Designing a nanobody against FlgA

An exposed protein strand poses a double chemical problem: its backbone offers hydrogen bonds that demand close alignment, while its side chains mix oily groups with charges. The site considered here, on the Enterobacter flagellar basal body P-ring formation chaperone FlgA, puts valine and alanine beside glutamate and arginine. All structures and binding effects described here are computed predictions; none has been measured.

Target sequence: MTQVDDVVGMTVKRRIRDRQPITKHQLDMPLLVERGQRVMMVAVQNGVEARTVGEAMKKGRKGETIKVKNQSSGKVVTAVVTERGVVQTVNDSTL

Starting nanobody: QVQLQESGGGLVQAGGSLRLSCAASERIIRYGAVGWFRQAPGREREFLAQIRGFDGITYYAESVKDRTTISRDNAKNTVYLEMNNLNADDTGIYFCAALRVSNGFSADEYDYWGQGTQVTVSS

A model of the two together, with the target as the first chain:
């Protein structure tokens, strides 16, 4: 079951400055990406995963959305931190 | 006219790793795409990974993405496939294949094929 991320996403969106339980939970999660870090950028479509190198433009914990600069194209895209040093683009397209 | 040559196959113990090499032309390495496929007995060729020459983007079948790496060495005109944590289901003939342009993730999309190298995983 992967619904924990869905619930957190919905709840955090409406309550980010309200009460501490969700905010404390997010702050206790480990930092997985640091500003300036080289990261693997991932896009998944139709059973195939594309990968390329990018640079994180800010730090992030699992589930946080950050901007990442694609090293191949130079373009800045929005991606979600999924694992240590790994981000997944929010578009379903390739990188 | 495009010639692809695989090497590095053989007998591997379960839990071990394979590292295959594909020698290809400079033009294919830099401007085309090189993919790896495998074929178990009685089954169709299965896409594993591709590297695109123009921008170096790598593509992986979801089924093997967590234990597979495709890479290249432009100076040696060689593409590599690494796969870890092998099991008996990984036994088969591994093929290097190439496209001159665009991506391809099924065997019928690839124009050029190597002869294949056997990988056998023993328990």
């Amino acid at each position: 079951m992967t619904q924990v991320d869905d619930v957190v996403g919905m709840t955090v969106k409406r309550r980010i400055r309200d009460r501490q339980p969700i905010t404390k939970h997010q702050l206790d999660m480990p930092l997985l990406v640091e500003r300036g870090q080289r990261v693997m950028m991932v896009a998944v479509q139709n059973g195939v995963e594309a990968r390329t190198v990018g640079e994180a433009m800010k730090k992030g914990r699992k589930g946080e959305t950050i901007k990442v600069k694609n090293q191949s194209s130079g373009k800045v895209v929005t991606a979600v931190v999924t694992e240590r040093g790994v981000v997944q683009t929010v578009n379903d397209s390739t990188l | 006219q495009v010639q692809l040559q695989e090497s590095g196959g053989g007998l591997v113990q379960a839990g071990g790793s394979l590292r295959l090499s594909c020698a290809a032309s400079e033009r294919i390495i830099r401007y085309g795409a090189v993919g790896w496929f495998r074929q178990a007995p009685g089954r169709e060729r299965e896409f594993l990974a591709q590297i695109r020459g123009f921008d170096g983007i790598t593509y992986y079948a979801e089924s093997v993405k967590d234990r597979t790496t495709i890479s290249r060495d432009n100076a040696k005109n060689t593409v590599y496939l690494e796969m870890n944590n092998l099991n008996a289901d990984d036994t088969g003939i591994y093929f290097c294949a190439a496209l001159r342009v665009s991506n391809g993730f099924s065997a019928d999309e690839y124009d050029y094929w190597g002869q294949g190298t056997q990988v056998t995983v023993s328990s």

Numbering is sequential along each chain, not an antibody scheme. Initially, binder Thr58, Tyr60 and Glu62 pair backbone to backbone with target Arg51, Glu49 and Gly47, respectively. Binder Tyr59 and Phe105 rest against target Val48, and binder Lys65 forms a salt bridge with target Glu49. Each candidate makes replacements in the template, the best nanobody so far, whose three variable loops are CDR1, CDR2 and CDR3.

1. What does Ile57Ser/Ser106Asp do? Prediction: The modelled interaction gets much weaker, and the template stays. Binder Ile57, in CDR2, only grazes target Ala50, Arg51 and Thr52, while Ser106, in CDR3, has no lasting contact. The candidate cannot be placed reliably on the target. Either the lost hydrocarbon or the added charge could be responsible.

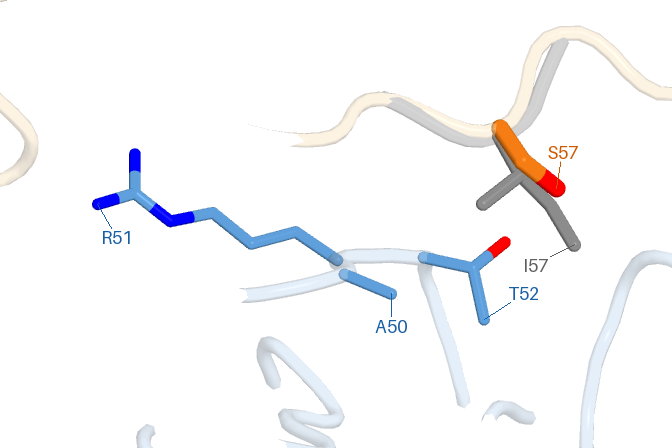
Ile57Ser is overlaid on the template's pose, with the old side chain gray, the new one orange, and target Ala50, Arg51 and Thr52 blue. Throughout, dashed lines are the polar contacts of just the one model drawn; the text follows the consensus of the predictions, so the two can differ.

2. How does Thr58Trp/Tyr59Phe, in CDR2, fare? Prediction: The modelled interaction gets stronger, and this candidate becomes the template. Binder Trp58 gives up threonine's side-chain hydrogen bond to the target Arg51 backbone, but keeps the backbone pairing and lies against target Met40, Arg51 and Thr52. Binder Phe59 covers target Val48 and Ala50 as tyrosine does, and the binder's Gly56 backbone gains a hydrogen bond to target Thr52. Broader packing and one less hydroxyl beside a nonpolar patch may both help, but their effects are not separated.

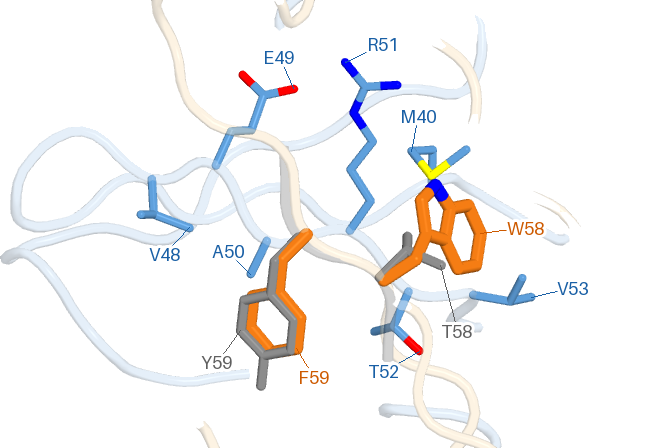
Thr58Trp/Tyr59Phe is shown with target Met40 and the stretch from Val48 to Val53.

3. What follows from Ile57Asn? Prediction: The modelled interaction becomes much weaker, so isoleucine stays. In the template, Ile57 leans on target Leu95; with asparagine, no dependable binding arrangement emerges. The two side chains are similar in size, which suggests that a polar amide is a poor substitute for hydrocarbon here.

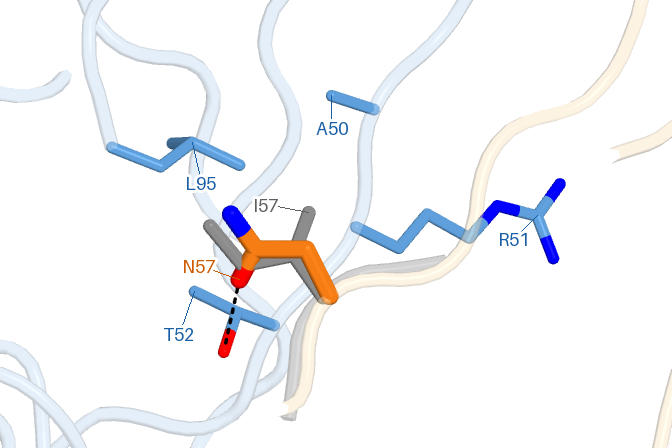
Ile57Asn appears beside target Ala50, Arg51, Thr52 and Leu95.

4. What happens with Asp55Ser/Phe59Trp? Prediction: A much weaker modelled interaction leaves the template unchanged. Beforehand, the backbone of binder Asp55 bonds to target Ser72, and binder Phe59 covers target Val48 and Ala50. Afterward, the nanobody's placement is uncertain. Tryptophan may be too bulky for that patch, though losing aspartate could also disturb CDR2.

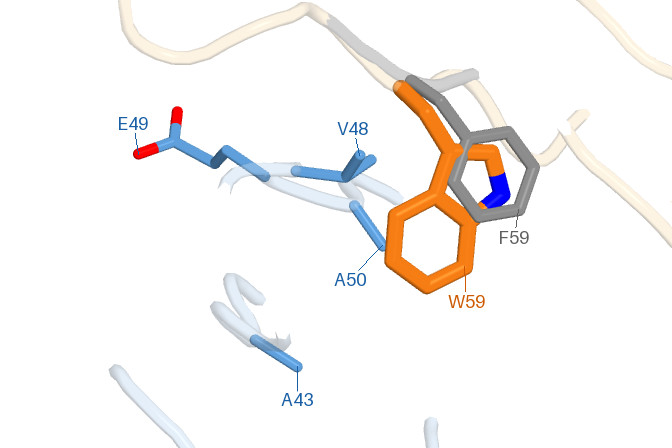
Phe59Trp is overlaid on the template's pose near target Ala43, Val48, Glu49 and Ala50.

5. What is the effect of Gly56Gln, in CDR2? Prediction: The modelled interaction strengthens, and Gln56 is carried forward. Both binder residues hydrogen-bond to target Thr52 through their backbone, so no new contact explains the gain. Glycine is unusually flexible, and a residue with a side chain may help hold the loop in its binding shape.

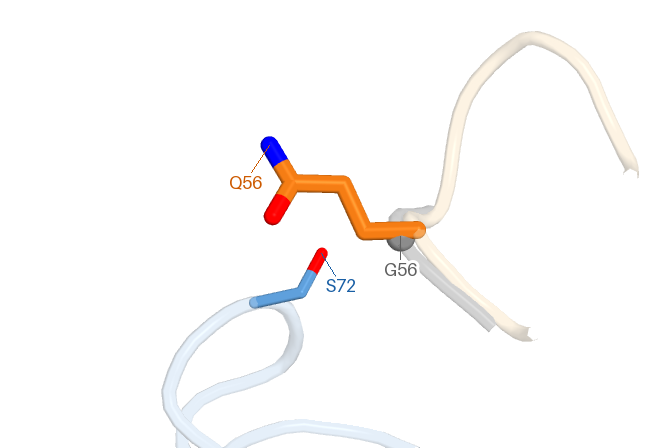
Gly56Gln is shown with target Ser72.

6. How does Ile57Arg/Phe59Tyr compare? Prediction: The modelled interaction is much weaker, and neither replacement is kept. Binder Arg57 still touches target Leu95 and adds a hydrogen bond to its backbone, while binder Tyr59 retains the contacts with target Val48 and Ala50. Binder Glu62 loses its packing against target Val44, but also its proximity to the like-charged target Glu49. Placing polar groups beside nonpolar surfaces may cost more than the new bond returns.

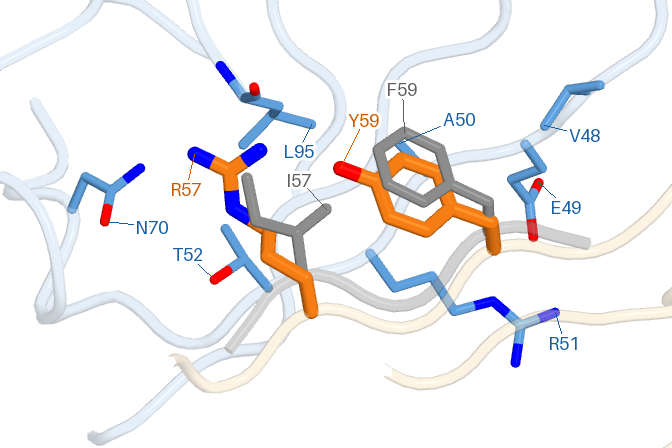
Ile57Arg/Phe59Tyr appears with target Val48 through Thr52, Asn70 and Leu95.

7. What comes of Tyr31Leu/Ser102Pro? Prediction: The pair gives a stronger modelled interaction and joins the template. Neither binder position, 31 in CDR1 or 102 in CDR3, touches the target consistently before or after, so contacts do not explain the result. Proline restricts its backbone and might steady CDR3, but the leucine could matter just as well.

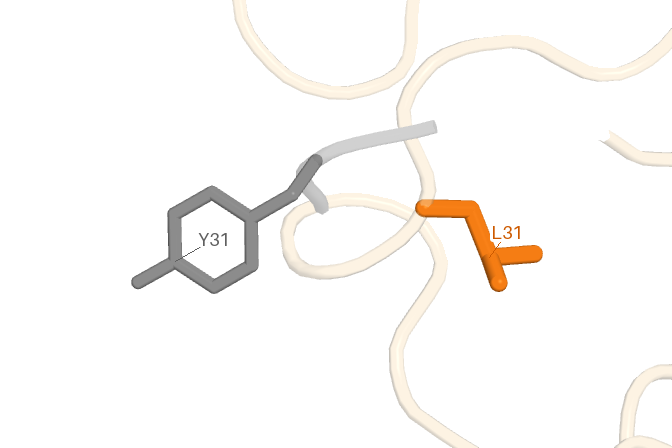
Tyr31Leu is shown with no target residue near enough to draw.

8. What does Gln56Gly do in this template? Prediction: The modelled interaction weakens sharply, so glutamine remains. The backbone hydrogen bond to target Thr52 survives, and binder Asp55 even gains one to target Ser72. The contacts therefore do not account for the loss, which fits the idea that glycine leaves CDR2 too mobile.

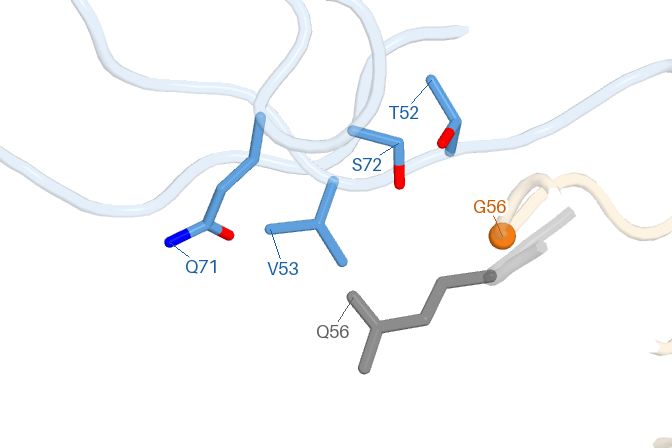
Gln56Gly appears near target Thr52, Val53, Gln71 and Ser72.

9. How does Arg52Asn, in the binder's CDR2, turn out? Prediction: The modelled interaction gets weaker, and arginine is retained. Neither residue has a persistent contact with the target. An indirect effect on loop support or overall charge is possible, but the contacts give no explanation.

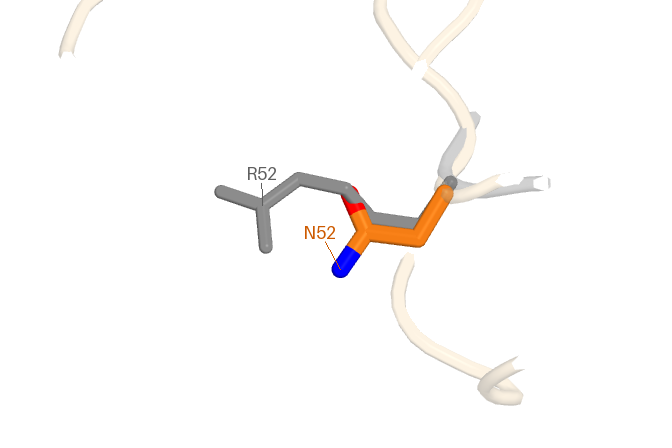
Arg52Asn is shown without target residues, as none lies close enough.

10. What results from Gln56Gly/Trp58Thr? Prediction: The modelled interaction gets far weaker, and the template stands. Binder position 56 loses its bond to target Thr52. Binder Thr58 keeps the backbone pairing with target Arg51 and adds a side-chain hydrogen bond, but lacks tryptophan's packing against target Arg51, Thr52 and Val53. Binder Ile57 picks up target Leu95. Losing the ring may hurt, yet Gln56Gly alone already causes a large predicted loss.

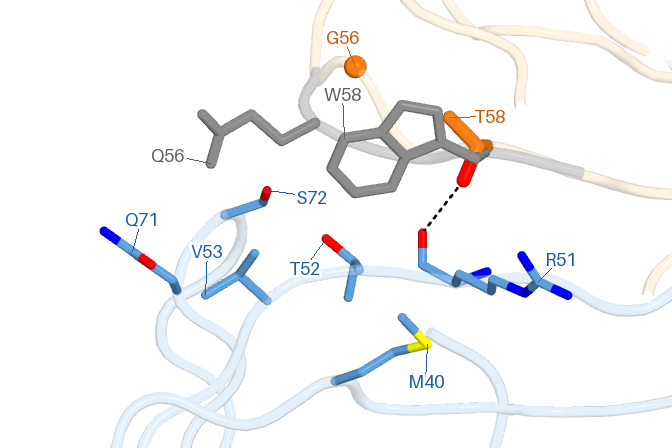
Gln56Gly/Trp58Thr is drawn with target Met40, Arg51, Thr52, Val53 and Ser72.

11. What about Gln56Gly/Ile57Arg? Prediction: This candidate is set aside with a much weaker modelled interaction. Binder Gly56 keeps the backbone bond to target Thr52. Binder Arg57 reaches target Leu95, whereas the template's isoleucine only brushes target Arg51 and Thr52, and binder Lys65 loses its backbone bond to target Arg51. With glycine also present, arginine's own effect is unclear, but it does not rescue the pair.

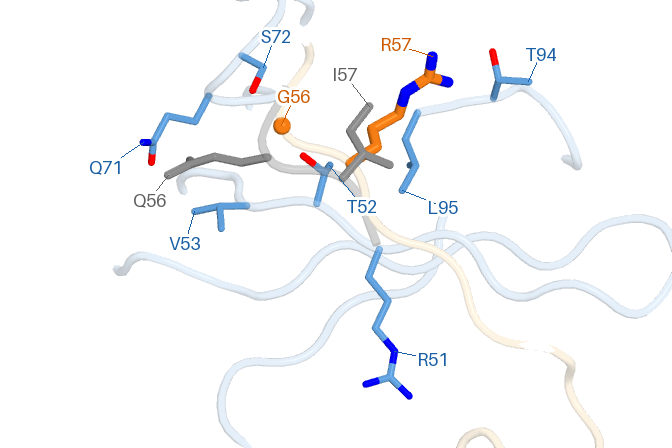
Gln56Gly/Ile57Arg appears with target Arg51, Thr52, Val53, Ser72 and Leu95.

12. Where does Ile57Phe/Phe105Trp lead? Prediction: The modelled interaction is essentially unchanged, and the template is kept. Binder Phe57 settles against target Thr52 and Leu95, replacing isoleucine's glancing contacts, and binder Gln56 gains contact with target Val53. In CDR3, Trp105 meets target Val48 as phenylalanine does. Both positions may tolerate large hydrophobic rings, although a gain at one could mask a loss at the other.

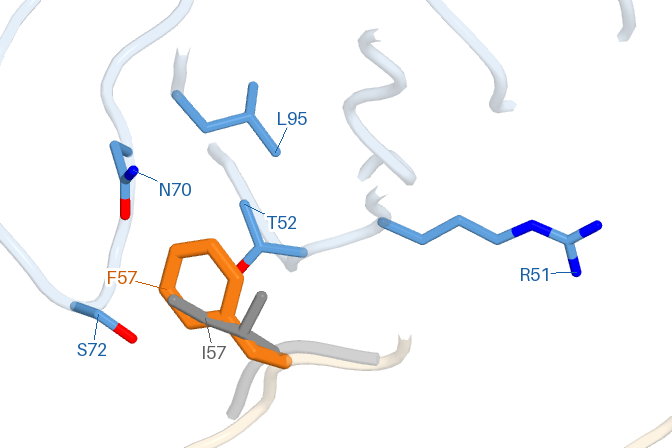
Ile57Phe is shown among target Arg51, Thr52, Asn70, Ser72 and Leu95.

13. What does Gln56Leu change? Prediction: The modelled interaction grows stronger, and Leu56 enters the template. Its backbone keeps the bond to target Thr52. Nearby, binder Asp55 gains a backbone bond to target Ser72 and binder Ile57 packs against target Ala50 and Leu95, while binder Trp58 leaves target Val53. Leucine adds no contact of its own, so it may act by seating its neighbours differently.

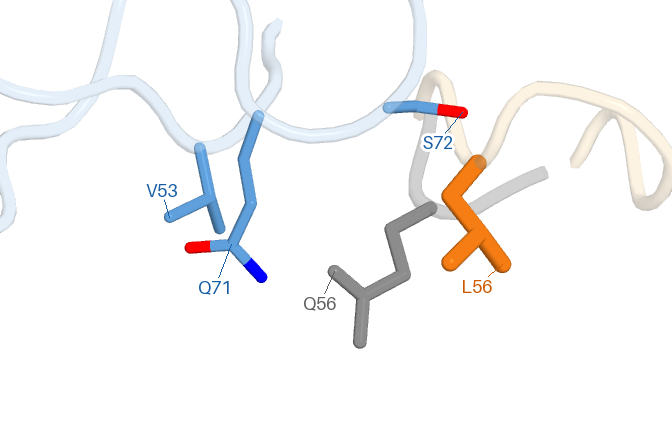
Gln56Leu appears beside target Val53, Gln71 and Ser72.

14. How does Asp55Thr/Phe105Val perform? Prediction: The modelled interaction weakens greatly, and both replacements are dropped. Binder Thr55 only skims target Ser72, losing the backbone bond, while the smaller binder Val105 still meets target Val48. Binder Trp58 gains target Met40 and Val53, but binder Ile57 loses target Ala50 and Leu95, and binder Glu62 loses target Val44. The interface appears to shift, and either replacement could be the cause.

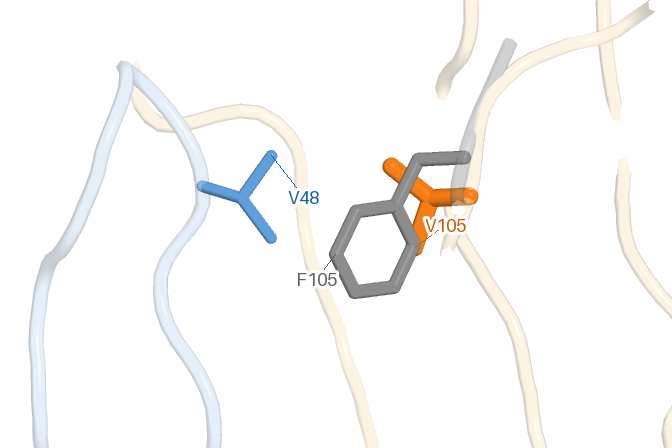
Phe105Val is shown with target Val48.

15. What is the outcome of Phe59His? Prediction: The modelled interaction is far weaker, so phenylalanine stays. Histidine still lies against target Val48 and Ala50, but their hydrocarbon side chains cannot hydrogen-bond with its ring nitrogens, a plausible penalty. Binder Asp55 also loses its bond to target Ser72, and binder Ile57 loses target Ala50 and Leu95, although binder Trp58 gains target Val53.

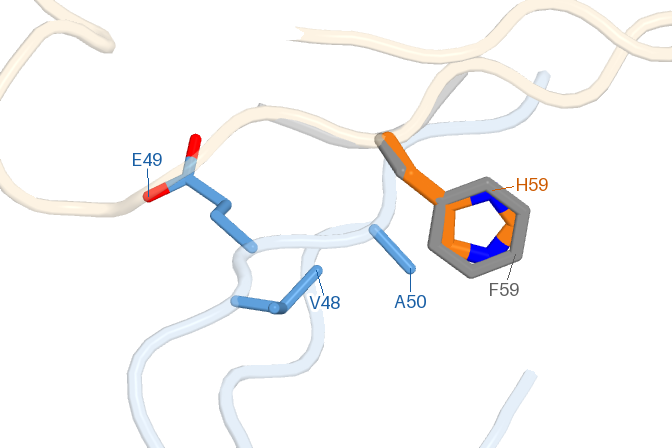
Phe59His appears with target Val48, Glu49 and Ala50.

16. What does Phe59Tyr/Phe105Asn bring? Prediction: The modelled interaction gets much weaker, and the template holds. Binder Tyr59 still covers target Val48 and Ala50, but binder Asn105 scarcely reaches that valine. The binder's Asp55 bond and Ile57 packing are lost as in candidate 15, while its Trp58 gains target Met40 and Val53. Both replacements add polarity around the same nonpolar patch, and either may contribute.

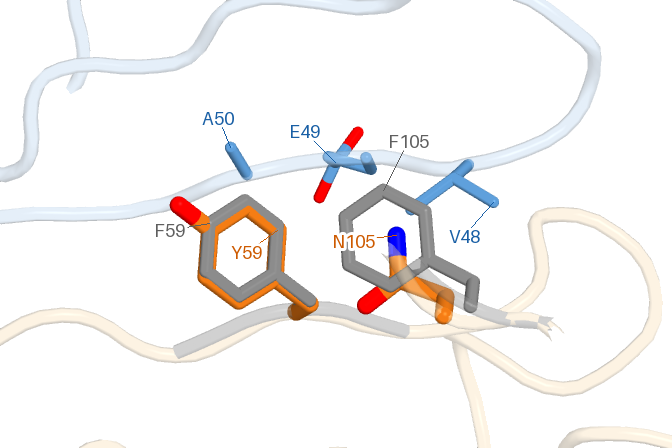
Phe59Tyr/Phe105Asn is drawn beside target Val48, Glu49 and Ala50.

17. How does Phe105Tyr fare? Prediction: The modelled interaction becomes far weaker, and Phe105 is kept. The ring still contacts target Val48, but binder Ile57 loses target Ala50 and Leu95 as binder Trp58 gains target Met40 and Val53. The only chemical addition is a hydroxyl, which may be hard to accommodate here without shifting the interface.

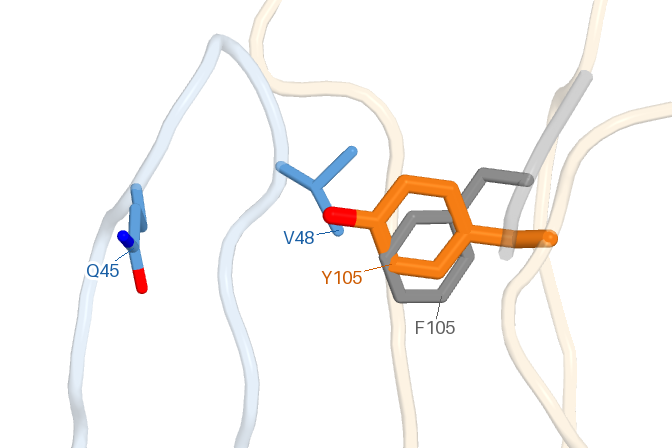
Phe105Tyr is shown near target Gln45 and Val48.

The best design overall is candidate 13, which carries Tyr31Leu/Gly56Leu/Thr58Trp/Tyr59Phe/Ser102Pro. Its modelled interaction is much stronger than that of the starting nanobody, and its interface is predicted with confidence.

Final nanobody: QVQLQESGGGLVQAGGSLRLSCAASERIIRLGAVGWFRQAPGREREFLAQIRGFDLIWFYAESVKDRTTISRDNAKNTVYLEMNNLNADDTGIYFCAALRVPNGFSADEYDYWGQGTQVTVSS

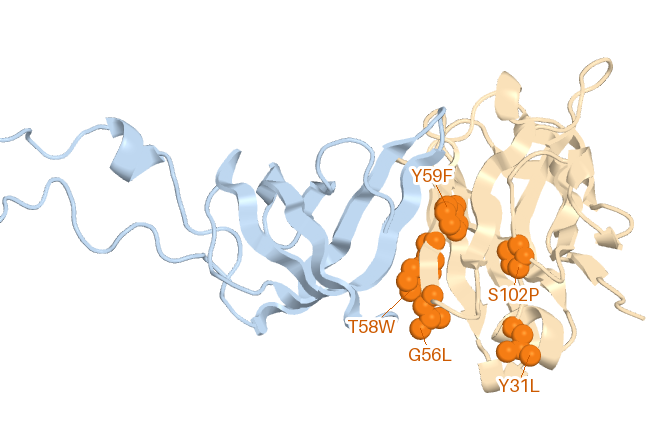
The whole final complex shows the target in pale blue and the binder in pale orange, with side chains that differ from the start as orange spheres.

What does FlgA want from a binder? The predictions favor backbone pairing along its exposed strand, with binder positions 58, 60 and 62 meeting target Arg51, Glu49 and Gly47. Binder Lys65 adds a salt bridge to target Glu49, and binder Phe47 touches target Val48, though no candidate tests the framework residues.

Around that pairing, the predictions favor hydrophobic binder side chains: phenylalanine at 59 and 105 against target Val48, isoleucine at 57 against target Ala50 and Leu95, and tryptophan at 58 over target Arg51 and Thr52, although Trp58 is never tested alone. At binder position 56, leucine is preferred to glutamine, and glutamine to glycine. Away from the contacts, they favor keeping binder Arg52 and the Leu31/Pro102 pair.

The clearest things to avoid in the binder are glycine at 56 and the more polar Asn57, His59 and Tyr105, each enough alone to weaken predicted binding greatly. An extra hydrogen bond is no assurance of a stronger modelled interaction at this site.